The target is a DUF4145 domain-containing protein from the Telluria group.

Target sequence: MGGMRPDLLPDQQWKLMLGSFIHEFSRLEAHVFILCARSIGTDDTRKLTFGKRLDRIKASLKQQSPANSEGMLGLLREARGLAEFRNGLLHNTAFHGMGGSAPQMEEMEARLQQLELLLDALALA

Starting binder, a 66-residue minibinder and the first template: MKIIAARQTENGVPLLIAFGDDVYFILVRYDGEIESLGKDLDDVPDEVISRATKYFKENKIEPIRR

Folding the sequences together gives this model.
């Protein structure tokens, strides 16, 4: 949808990309929640932060046969990286109108592409 | 080594490639140029770059936009 609005002002395009990223990130949170809950149950998962959920999934994979495939630890590492990017966005967005620094459109697009690929990979898992 | 996700966009073909315990986010542009979406391209193994190039050539990918 963002690529269909080249007539938007740069600030409006950036906001559209931000919205898209936040929406897709919530989907990643849902997948991570489900994976973590398979290991420790919903109630215990609910008590953990996103990062701690990733830690529990990682621990579970190390105890099991790695038959679920090459790269899963890498996927979890990249999910953490996207969470850190999201946290930076929220901080920088709070300062946007006061001269704070925000990622450029190219970086927003790259992080969104990474997130979408990661979601595809997790859906197949 | 395995391609675990692929898309086709207006800007090219983003790929997620698993190699060992790591994953690599590679964008193959329609002119064949390779970009790394996360890591510096110099930190991407040559095997991964070769696999992305092979995927692009073997699938005869055409731009989806007019």
């Amino acid at each position: 949808m963002g690529g269909m609005r080249p007539d938007l002002l740069p600030d409006q395009q950036w906001k559209l990309m931000l919205g898209s990223f936040i929406h897709e990130f919530s989907r990643l949170e849902a997948h991570v929640f489900i994976l973590c809950a398979r290991s420790i149950g919903t109630d215990d998962t609910r008590k953990l932060t996103f990062g701690k959920r990733l830690d529990r999934i990682k621990a579970s994979l190390k105890q099991q046969s790695p038959a679920n495939s090459e790269g899963m630890l890498g996927l979890l590492r990249e999910a953490r990286g996207l969470a850190e990017f999201r946290n930076g966005l929220l901080h920088n967005t709070a300062f946007h109108g006061m001269g704070g620094s925000a990622p450029q459109m190219e970086e927003m697009e790259a992080r969104l592409q990474q997130l979408e690929l990661l979601l595809d990979a997790l859906a197949l898992a | 080594m395995k391609i675990i996700a692929a898309r086709q966009t207006e800007n090219g073909v983003p790929l997620l490639i698993a190699f060992g315990d790591d994953v690599y986010f590679i964008l193959v542009r329609y002119d064949g140029e390779i970009e790394s979406l996360g890591k510096d391209l110099d930190d991407v193994p040559d095997e991964v770059i070769s696999r992305a190039t092979k995927y692009f050539k073997e699938n005869k990918i055409e731009p989806i936009r007019r």

Every structure and contact here is computed, and so is every change in binding: a model judges predicted interfaces, and nothing has been measured in a laboratory.

The first candidate carries four mutations: P14→M, G20→S, D21→Q and L37→M. In the template, P14 on strand 2 lies against the target's L117. G20 and D21, in the next loop, make backbone-to-backbone hydrogen bonds with the target's G71 and G74. L37, in a later loop, rests on A110, Q113 and Q114 and bonds to R111 through its own backbone. The candidate is much less likely to bind, by the model, and the template stays. M14 still meets L117, and M37 keeps A110 and Q114, with its backbone bond moved to Q114. S20 and Q21 lose their backbone bonds, and the binder's R7 loses its salt bridge with E116. The weakened loop may be part of the cause, though four mutations together cannot be told apart.

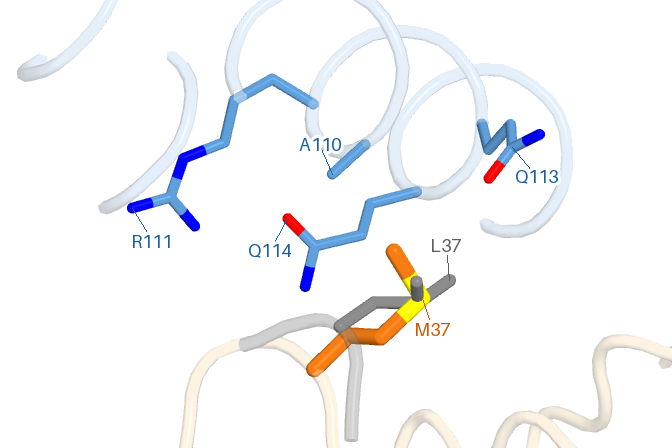
Close-up of L37→M, with the old side chain in gray, the new one in orange and the target's A110, R111, Q113 and Q114 in blue. Dashes in these pictures mark polar contacts in a single prediction; the description keeps to bonds found in a majority of the models.

The next candidate has V23→M and I34→V. V23, on strand 3, sits against the target's G71, G74 and L75; I34, on strand 4, has no lasting contact with the target. The model sees no real change in binding, so the template stays. M23 keeps all three neighbors and adds E78, as its longer side chain would allow. Elsewhere, the binder's I4 and L16 come away from L75, and A5 from L117. Those losses may offset the added reach.

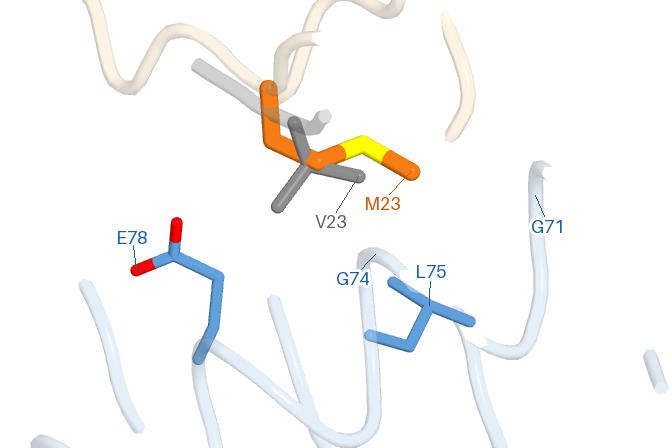
Close-up of V23→M beside the target's G71, G74, L75 and E78.

Two loop glycines change in the following candidate, G20→N and G38→D. G20 holds its backbone pairing with the target's G71, while G38 only grazes R111 and Q114. The pair is predicted to diminish binding strongly, and the template is kept. N20 is left with a loose approach to E70, and the neighboring D21 loses its backbone bond with G74. D38 brings a negative charge close to the target's E78, also negative. That repulsion and the lost loop bonds both look unfavorable, but the candidate doesn't separate them.

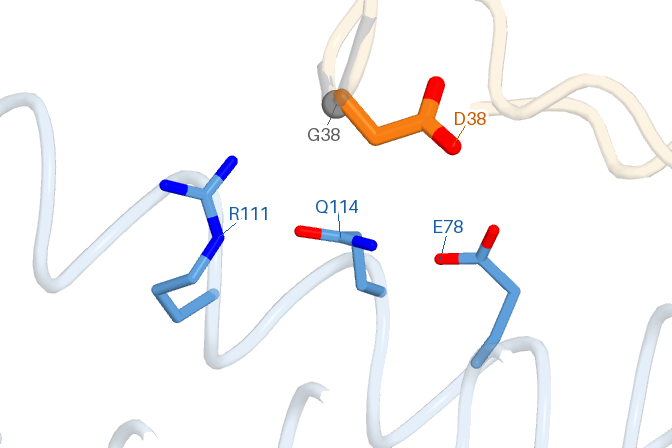
Close-up of G38→D, with the target's E78, R111 and Q114.

Next come I4→L and N11→K. I4, on strand 1, touches the target's L75 and A121. N11, in the loop after that strand, makes no stable contact. This candidate is more likely to bind, by the model, and becomes the new template with both mutations. L4 keeps L75 but gives up A121, while K11 forms a salt bridge with the target's E109. The new pairing of opposite charges is a plausible source of the gain, though L4 may contribute too.

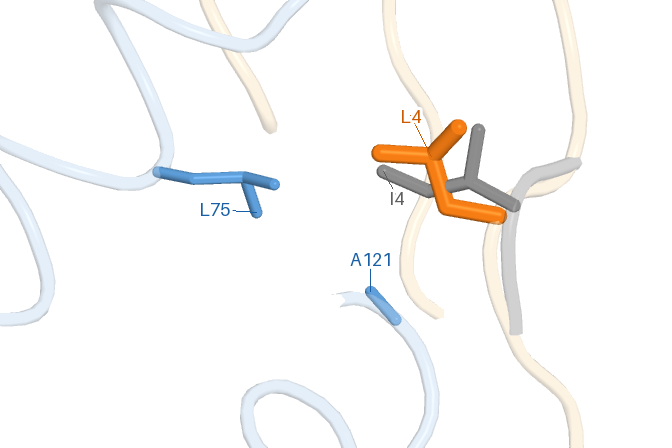
Close-up of I4→L against the target's L75 and A121.

From this template, a candidate takes L4→D and F25→S. L4 sits on the target's L75; F25, on strand 3, covers E78, Q114 and L117. Binding is predicted to drop sharply, and the template remains. The model can no longer place the binder reliably, so there are no new contacts to read. Both mutations remove greasy bulk, and aspartate would set a charge beside a leucine, which probably suits this surface badly.

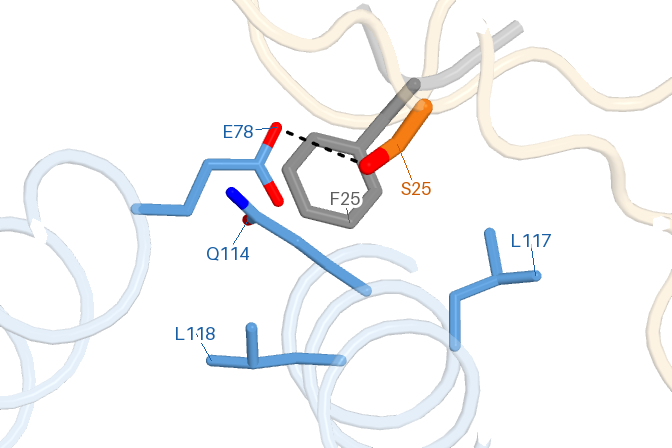
Close-up of F25→S near the target's E78, Q114, L117 and L118.

Another candidate combines V23→R with F25→L, two neighbors on strand 3. V23 fits against the target's G71, G74 and L75, and F25 again covers E78, Q114 and L117. By the model, this one is far less likely to bind, and the template doesn't change. Its placement is too uncertain to give contacts. A likely reason is that arginine puts a long, charged chain where a small greasy one sat, while leucine lacks phenylalanine's aromatic ring; the two effects can't be divided.

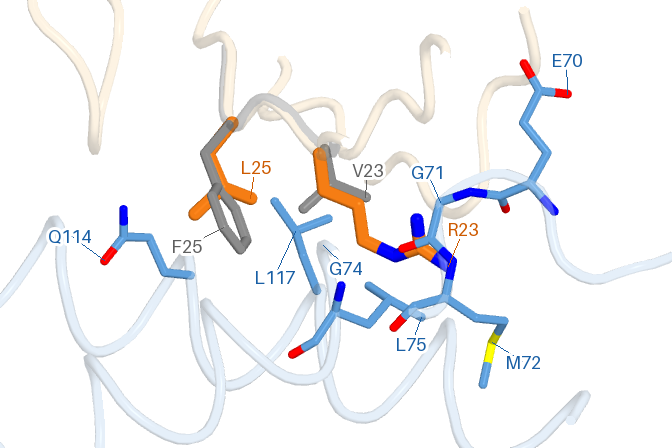
Close-up of F25→L and V23→R, with the variant laid onto the earlier design's pose, showing the target's E70, G71, M72, G74, L75, Q114 and L117.

Four mutations follow: M1→F, L4→I, G20→A and F25→L. M1 gives a backbone hydrogen bond to the target's E70, L4 meets L75, and G20 bonds through its backbone to both E70 and G71. F25 has the same three neighbors as before. The candidate is predicted to diminish binding greatly, so the template carries on. Again no trustworthy placement emerges. Isoleucine at 4 was present in the starting design, which was placed well, so it is unlikely to explain this result alone. Losing the ring at 25 may matter, but M1→F and G20→A remain possible causes.

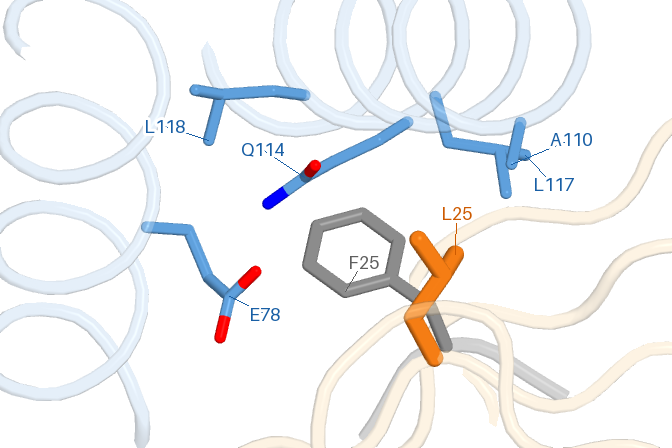
Close-up of F25→L beside the target's E78, A110, Q114, L117 and L118.

The next set is M1→F, K2→R, F25→K and R66→F. M1 makes its backbone bond to the target's E70, and K2 lies loosely near the same residue. F25 covers E78, Q114 and L117, and R66, at the binder's far end, rests on the target's P6. The model rates this much less likely to bind, and the template is retained. With no dependable pose, the contacts can't say why. Lysine could in principle attract E78, but it would give L117 a charged partner in place of an aromatic one, which may be the poorer trade.

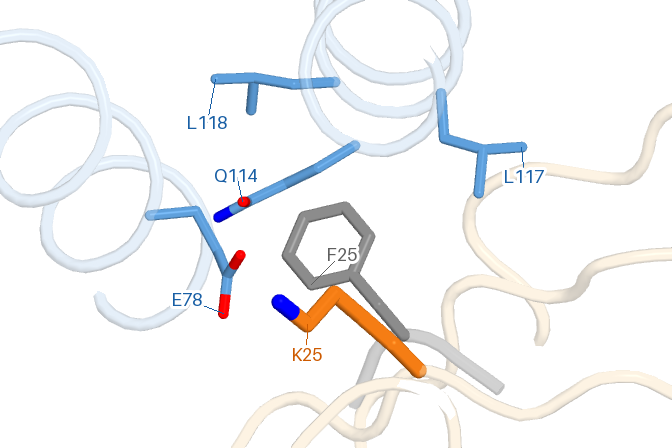
Close-up of F25→K with the target's E78, Q114, L117 and L118.

Now P14→N, Y24→H, L37→I and I49→V are made together. P14 only brushes the target's Q113 and L117, while L37 touches Q113 and bonds to R111 through its backbone. Y24 on strand 3 and I49 in the helix have no lasting target contact. The candidate is predicted to boost binding, and all four mutations pass into the new template. N14 now rests on L117. I37 sits on A110, with its backbone bonded to Q114, and the binder's K39 gains a salt bridge with E78. R7 loses its bridge to E116. The new charge pair at K39 may help, but none of the four mutations can be credited by itself.

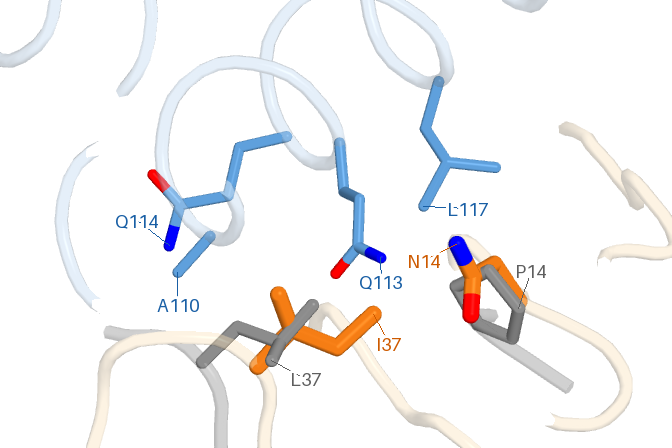
Close-up of L37→I and P14→N with the target's A110, Q113, Q114 and L117.

On the updated template, the mutations are K2→M, R7→N, L16→I and D21→T. K2 loosely approaches the target's E70. R7, on strand 1, rests on E116 and forms a salt bridge with D120. L16 covers L117, and D21 makes backbone bonds with G74 and R77. Predicted binding falls steeply, and the template holds. The model gives no reliable placement to compare. Asparagine is neutral and cannot replace arginine's salt bridge, a likely cost, though three other mutations share the result.

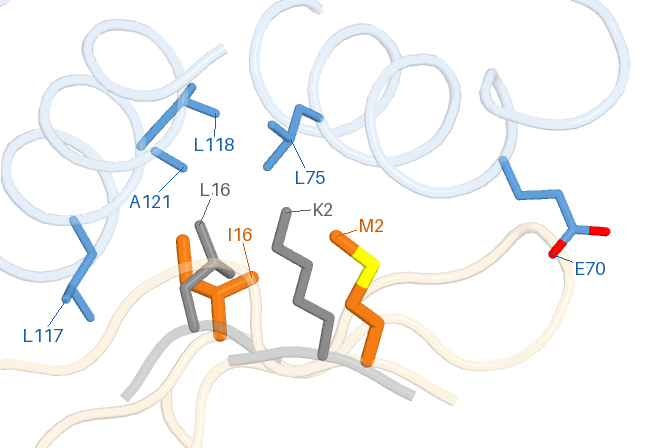
Close-up of L16→I and K2→M near the target's E70, L75, L117, L118 and A121.

The following candidate has A6→G, K11→R, G20→W and F25→M. A6 brushes the target's L117, K11 bridges to E109, and G20 keeps its backbone bonds to E70 and G71. F25 covers E78, Q114 and L117. This is a much weaker binder, by the model, and the template stays. W20 preserves both backbone bonds, so their loss can't be the explanation. R11 loses E109 despite keeping its positive charge. M25 holds Q114 and L117 and adds Q113, but leaves E78. Nearby, I37 lets go of A110 and Q114, and K39 loses E78. Methionine may fill this site less well than an aromatic ring, though the other mutations could contribute.

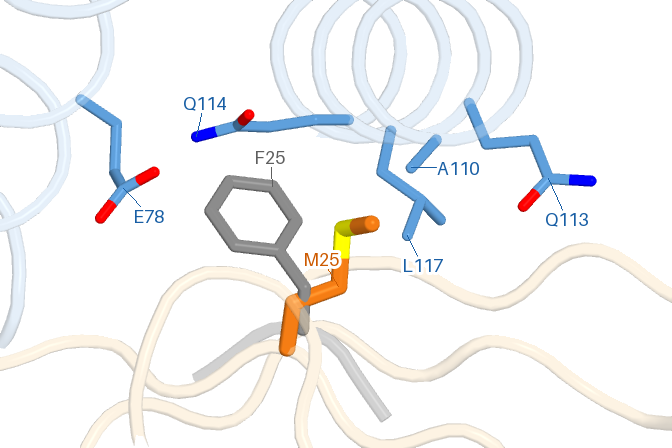
Close-up of F25→M with the target's E78, A110, Q113, Q114 and L117.

M1→F and N14→E make up the next candidate. M1 bonds to the target's E70 through its backbone, and N14 lies on L117. Binding is predicted to be far less likely, and the template is unchanged. Yet F1 keeps its bond, and E14 stays on L117 while adding a hydrogen bond to Q113. R7 even regains its salt bridge with E116; the one listed loss is G20's backbone bond to E70. These contacts don't explain so large a drop. A negative charge set against a leucine is one possible cost.

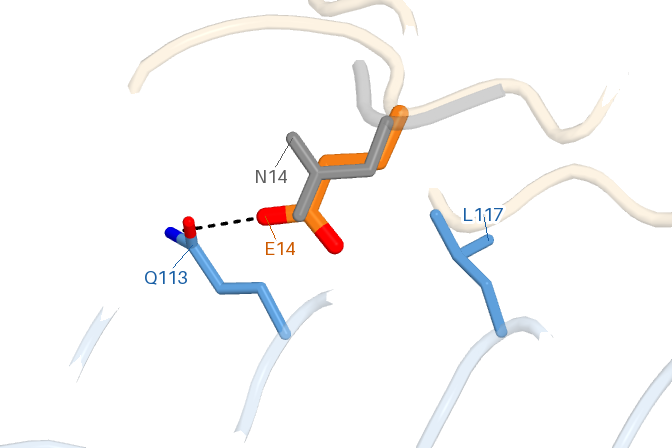
Close-up of N14→E with the target's Q113 and L117.

Next are K2→E, D21→E, K39→Y and I64→L. K2 hovers near the target's E70, D21 holds backbone bonds with G74 and R77, and K39 bridges to E78. I64, near the binder's end, has no stable target contact. Predicted binding is about level, and the template is kept. E21 retains both backbone bonds. Y39 swaps the salt bridge for a hydrogen bond to E78 and also lies against it. M1 and G20 lose their bonds to the E70–G71 stretch. Tyrosine's ability to be both polar and bulky may help the binder tolerate the change.

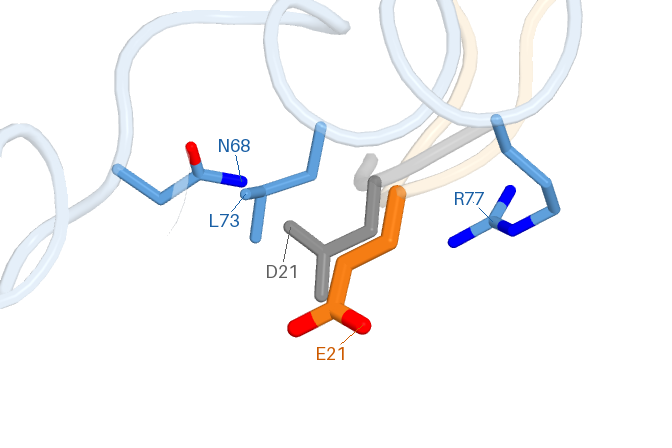
Close-up of D21→E beside the target's N68, L73 and R77.

Another candidate joins K2→Y, L4→M, K11→R and D21→L. Their old contacts are a loose approach to the target's E70 for K2, L75 for L4, a salt bridge to E109 for K11, and backbone bonds to G74 and R77 for D21. The model finds this one about as likely to bind as the template, which stays. M4 keeps L75 and adds G71, a fair replacement of one greasy chain by another. L21 touches E70 and keeps only the R77 bond. R11 is reduced to a passing approach to Q113, and M1, A18 and G20 lose E70. Gains and losses seem to balance.

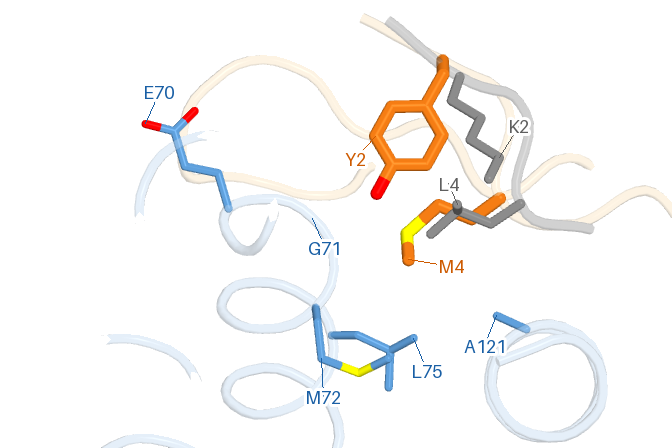
Close-up of L4→M and K2→Y with the target's E70, G71, M72, L75 and A121.

K2→E, F19→D, D21→E and S50→E come next, all adding negative charge. K2 and F19 lie loosely near the target's E70, D21 holds its backbone bonds to G74 and R77, and S50 on the helix touches nothing on the target. No meaningful change is predicted, and the template continues. E2 and D19 have no stable contact. E21 reaches E70 and L73 while keeping the R77 bond, and M1, A18 and G20 lose E70. Because the old contacts at 2 and 19 were slight, there was probably little there to lose.

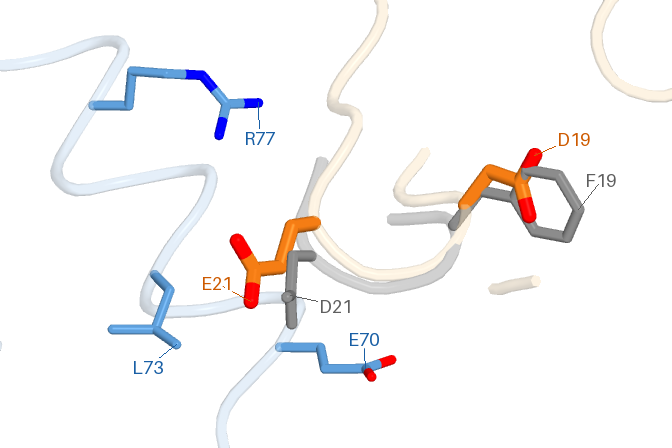
Close-up of D21→E and F19→D with the target's E70, L73 and R77.

The next candidate has D21→E, D22→K, S36→A and K54→E. D21 makes the same two backbone bonds, and D22, on strand 3, forms a salt bridge with the target's R77. S36 and K54 stand clear of the target. Binding is predicted to be roughly unchanged, so the template remains. E21 keeps only its bond to R77, and K22 now merely skirts that residue, as two positive charges would suggest. V23 gains E78, while M1, A18 and G20 lose E70. The contacts don't show what makes up for the lost salt bridge.

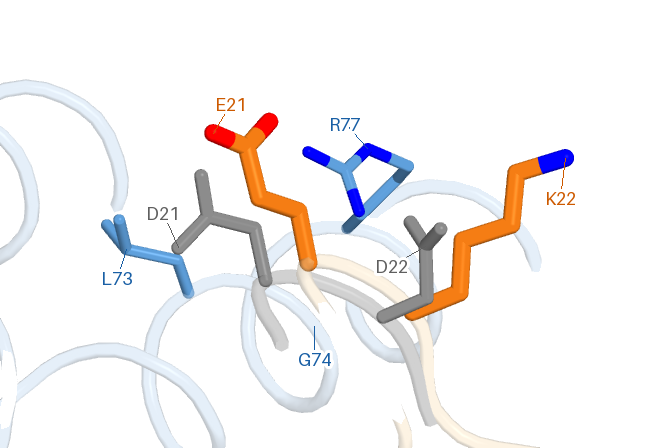
Close-up of D21→E and D22→K with the target's L73, G74 and R77.

L15→I, V23→L, F25→M and I37→Y are then combined. L15, on strand 2, grazes the target's L117. V23 fits against G71, G74 and L75, F25 covers E78, Q114 and L117, and I37 sits on A110 with a backbone bond to Q114. This candidate is much less likely to bind, by the model, and the template is retained. L23 trades G71 for E78, and M25 gives up E78. Y37 stays on A110 and forms a hydrogen bond to R111, but its backbone bond to Q114 is gone. Replacing the aromatic ring at 25 is again a plausible cost, not an isolated one.

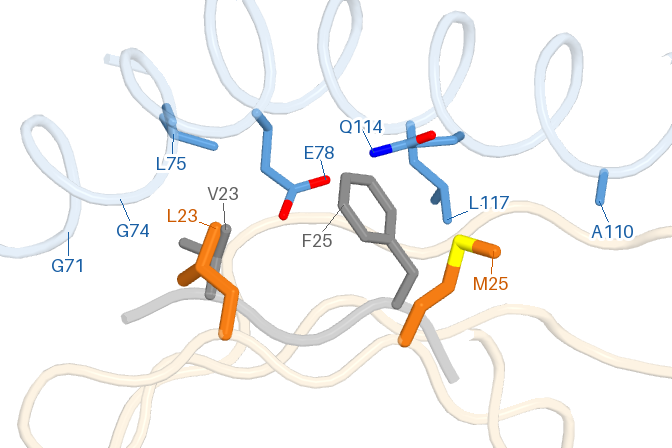
Close-up of V23→L and F25→M with the target's G71, G74, L75, E78, A110, Q114 and L117.

The best design is therefore the template formed by P14→N, Y24→H, L37→I and I49→V on top of I4→L and N11→K. It is predicted to be far more likely to bind than the starting binder.

Best design: MKILAARQTEKGVNLLIAFGDDVHFILVRYDGEIESIGKDLDDVPDEVVSRATKYFKENKIEPIRR

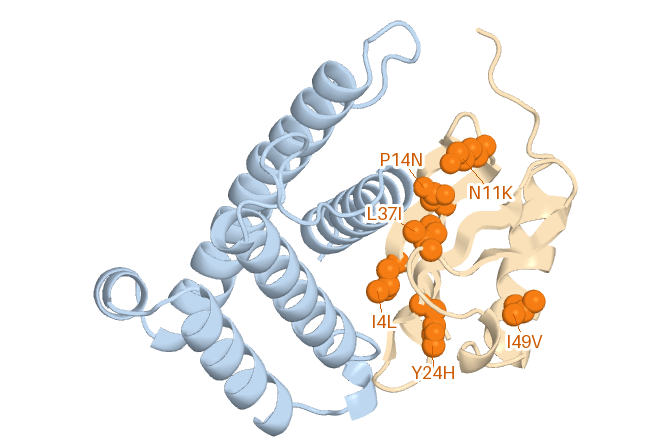
The whole final complex, with the target in pale blue, the binder in pale orange and the side chains that differ from the start as orange spheres.

The predictions favor a binder that covers the target's greasy patch around L75 and L117 and answers the acidic residues around it. Position 25 is best left as phenylalanine: serine, leucine, lysine and methionine all appear in much weaker candidates, though always with other mutations. Position 4 wants a greasy side chain; leucine and methionine serve, while aspartate appears in a failure. Valine or methionine suits position 23, and arginine and leucine are doubtful there. Leucine at 16 also covers L117, and its one replacement, isoleucine, came in a poor set.

For charge, the predictions favor lysine at 11 facing E109, arginine at 7 facing D120, and lysine at 39 facing E78, where tyrosine also seems tolerated. The bridges at 11 and 22 can be lost without a predicted penalty in some combinations, so neither looks indispensable. An added negative charge near E78, as with D38, is best avoided.

Glycine at 20 is the safe choice, since serine, asparagine, alanine and tryptophan all occur in much weaker candidates. Position 21 works mainly through its backbone and accepts glutamate or leucine. At 14 and 37, asparagine and isoleucine belong to the best design, while glutamate or methionine at 14 and methionine or tyrosine at 37 accompany losses. Most of these mutations were never tested alone, so they are leanings to check one at a time.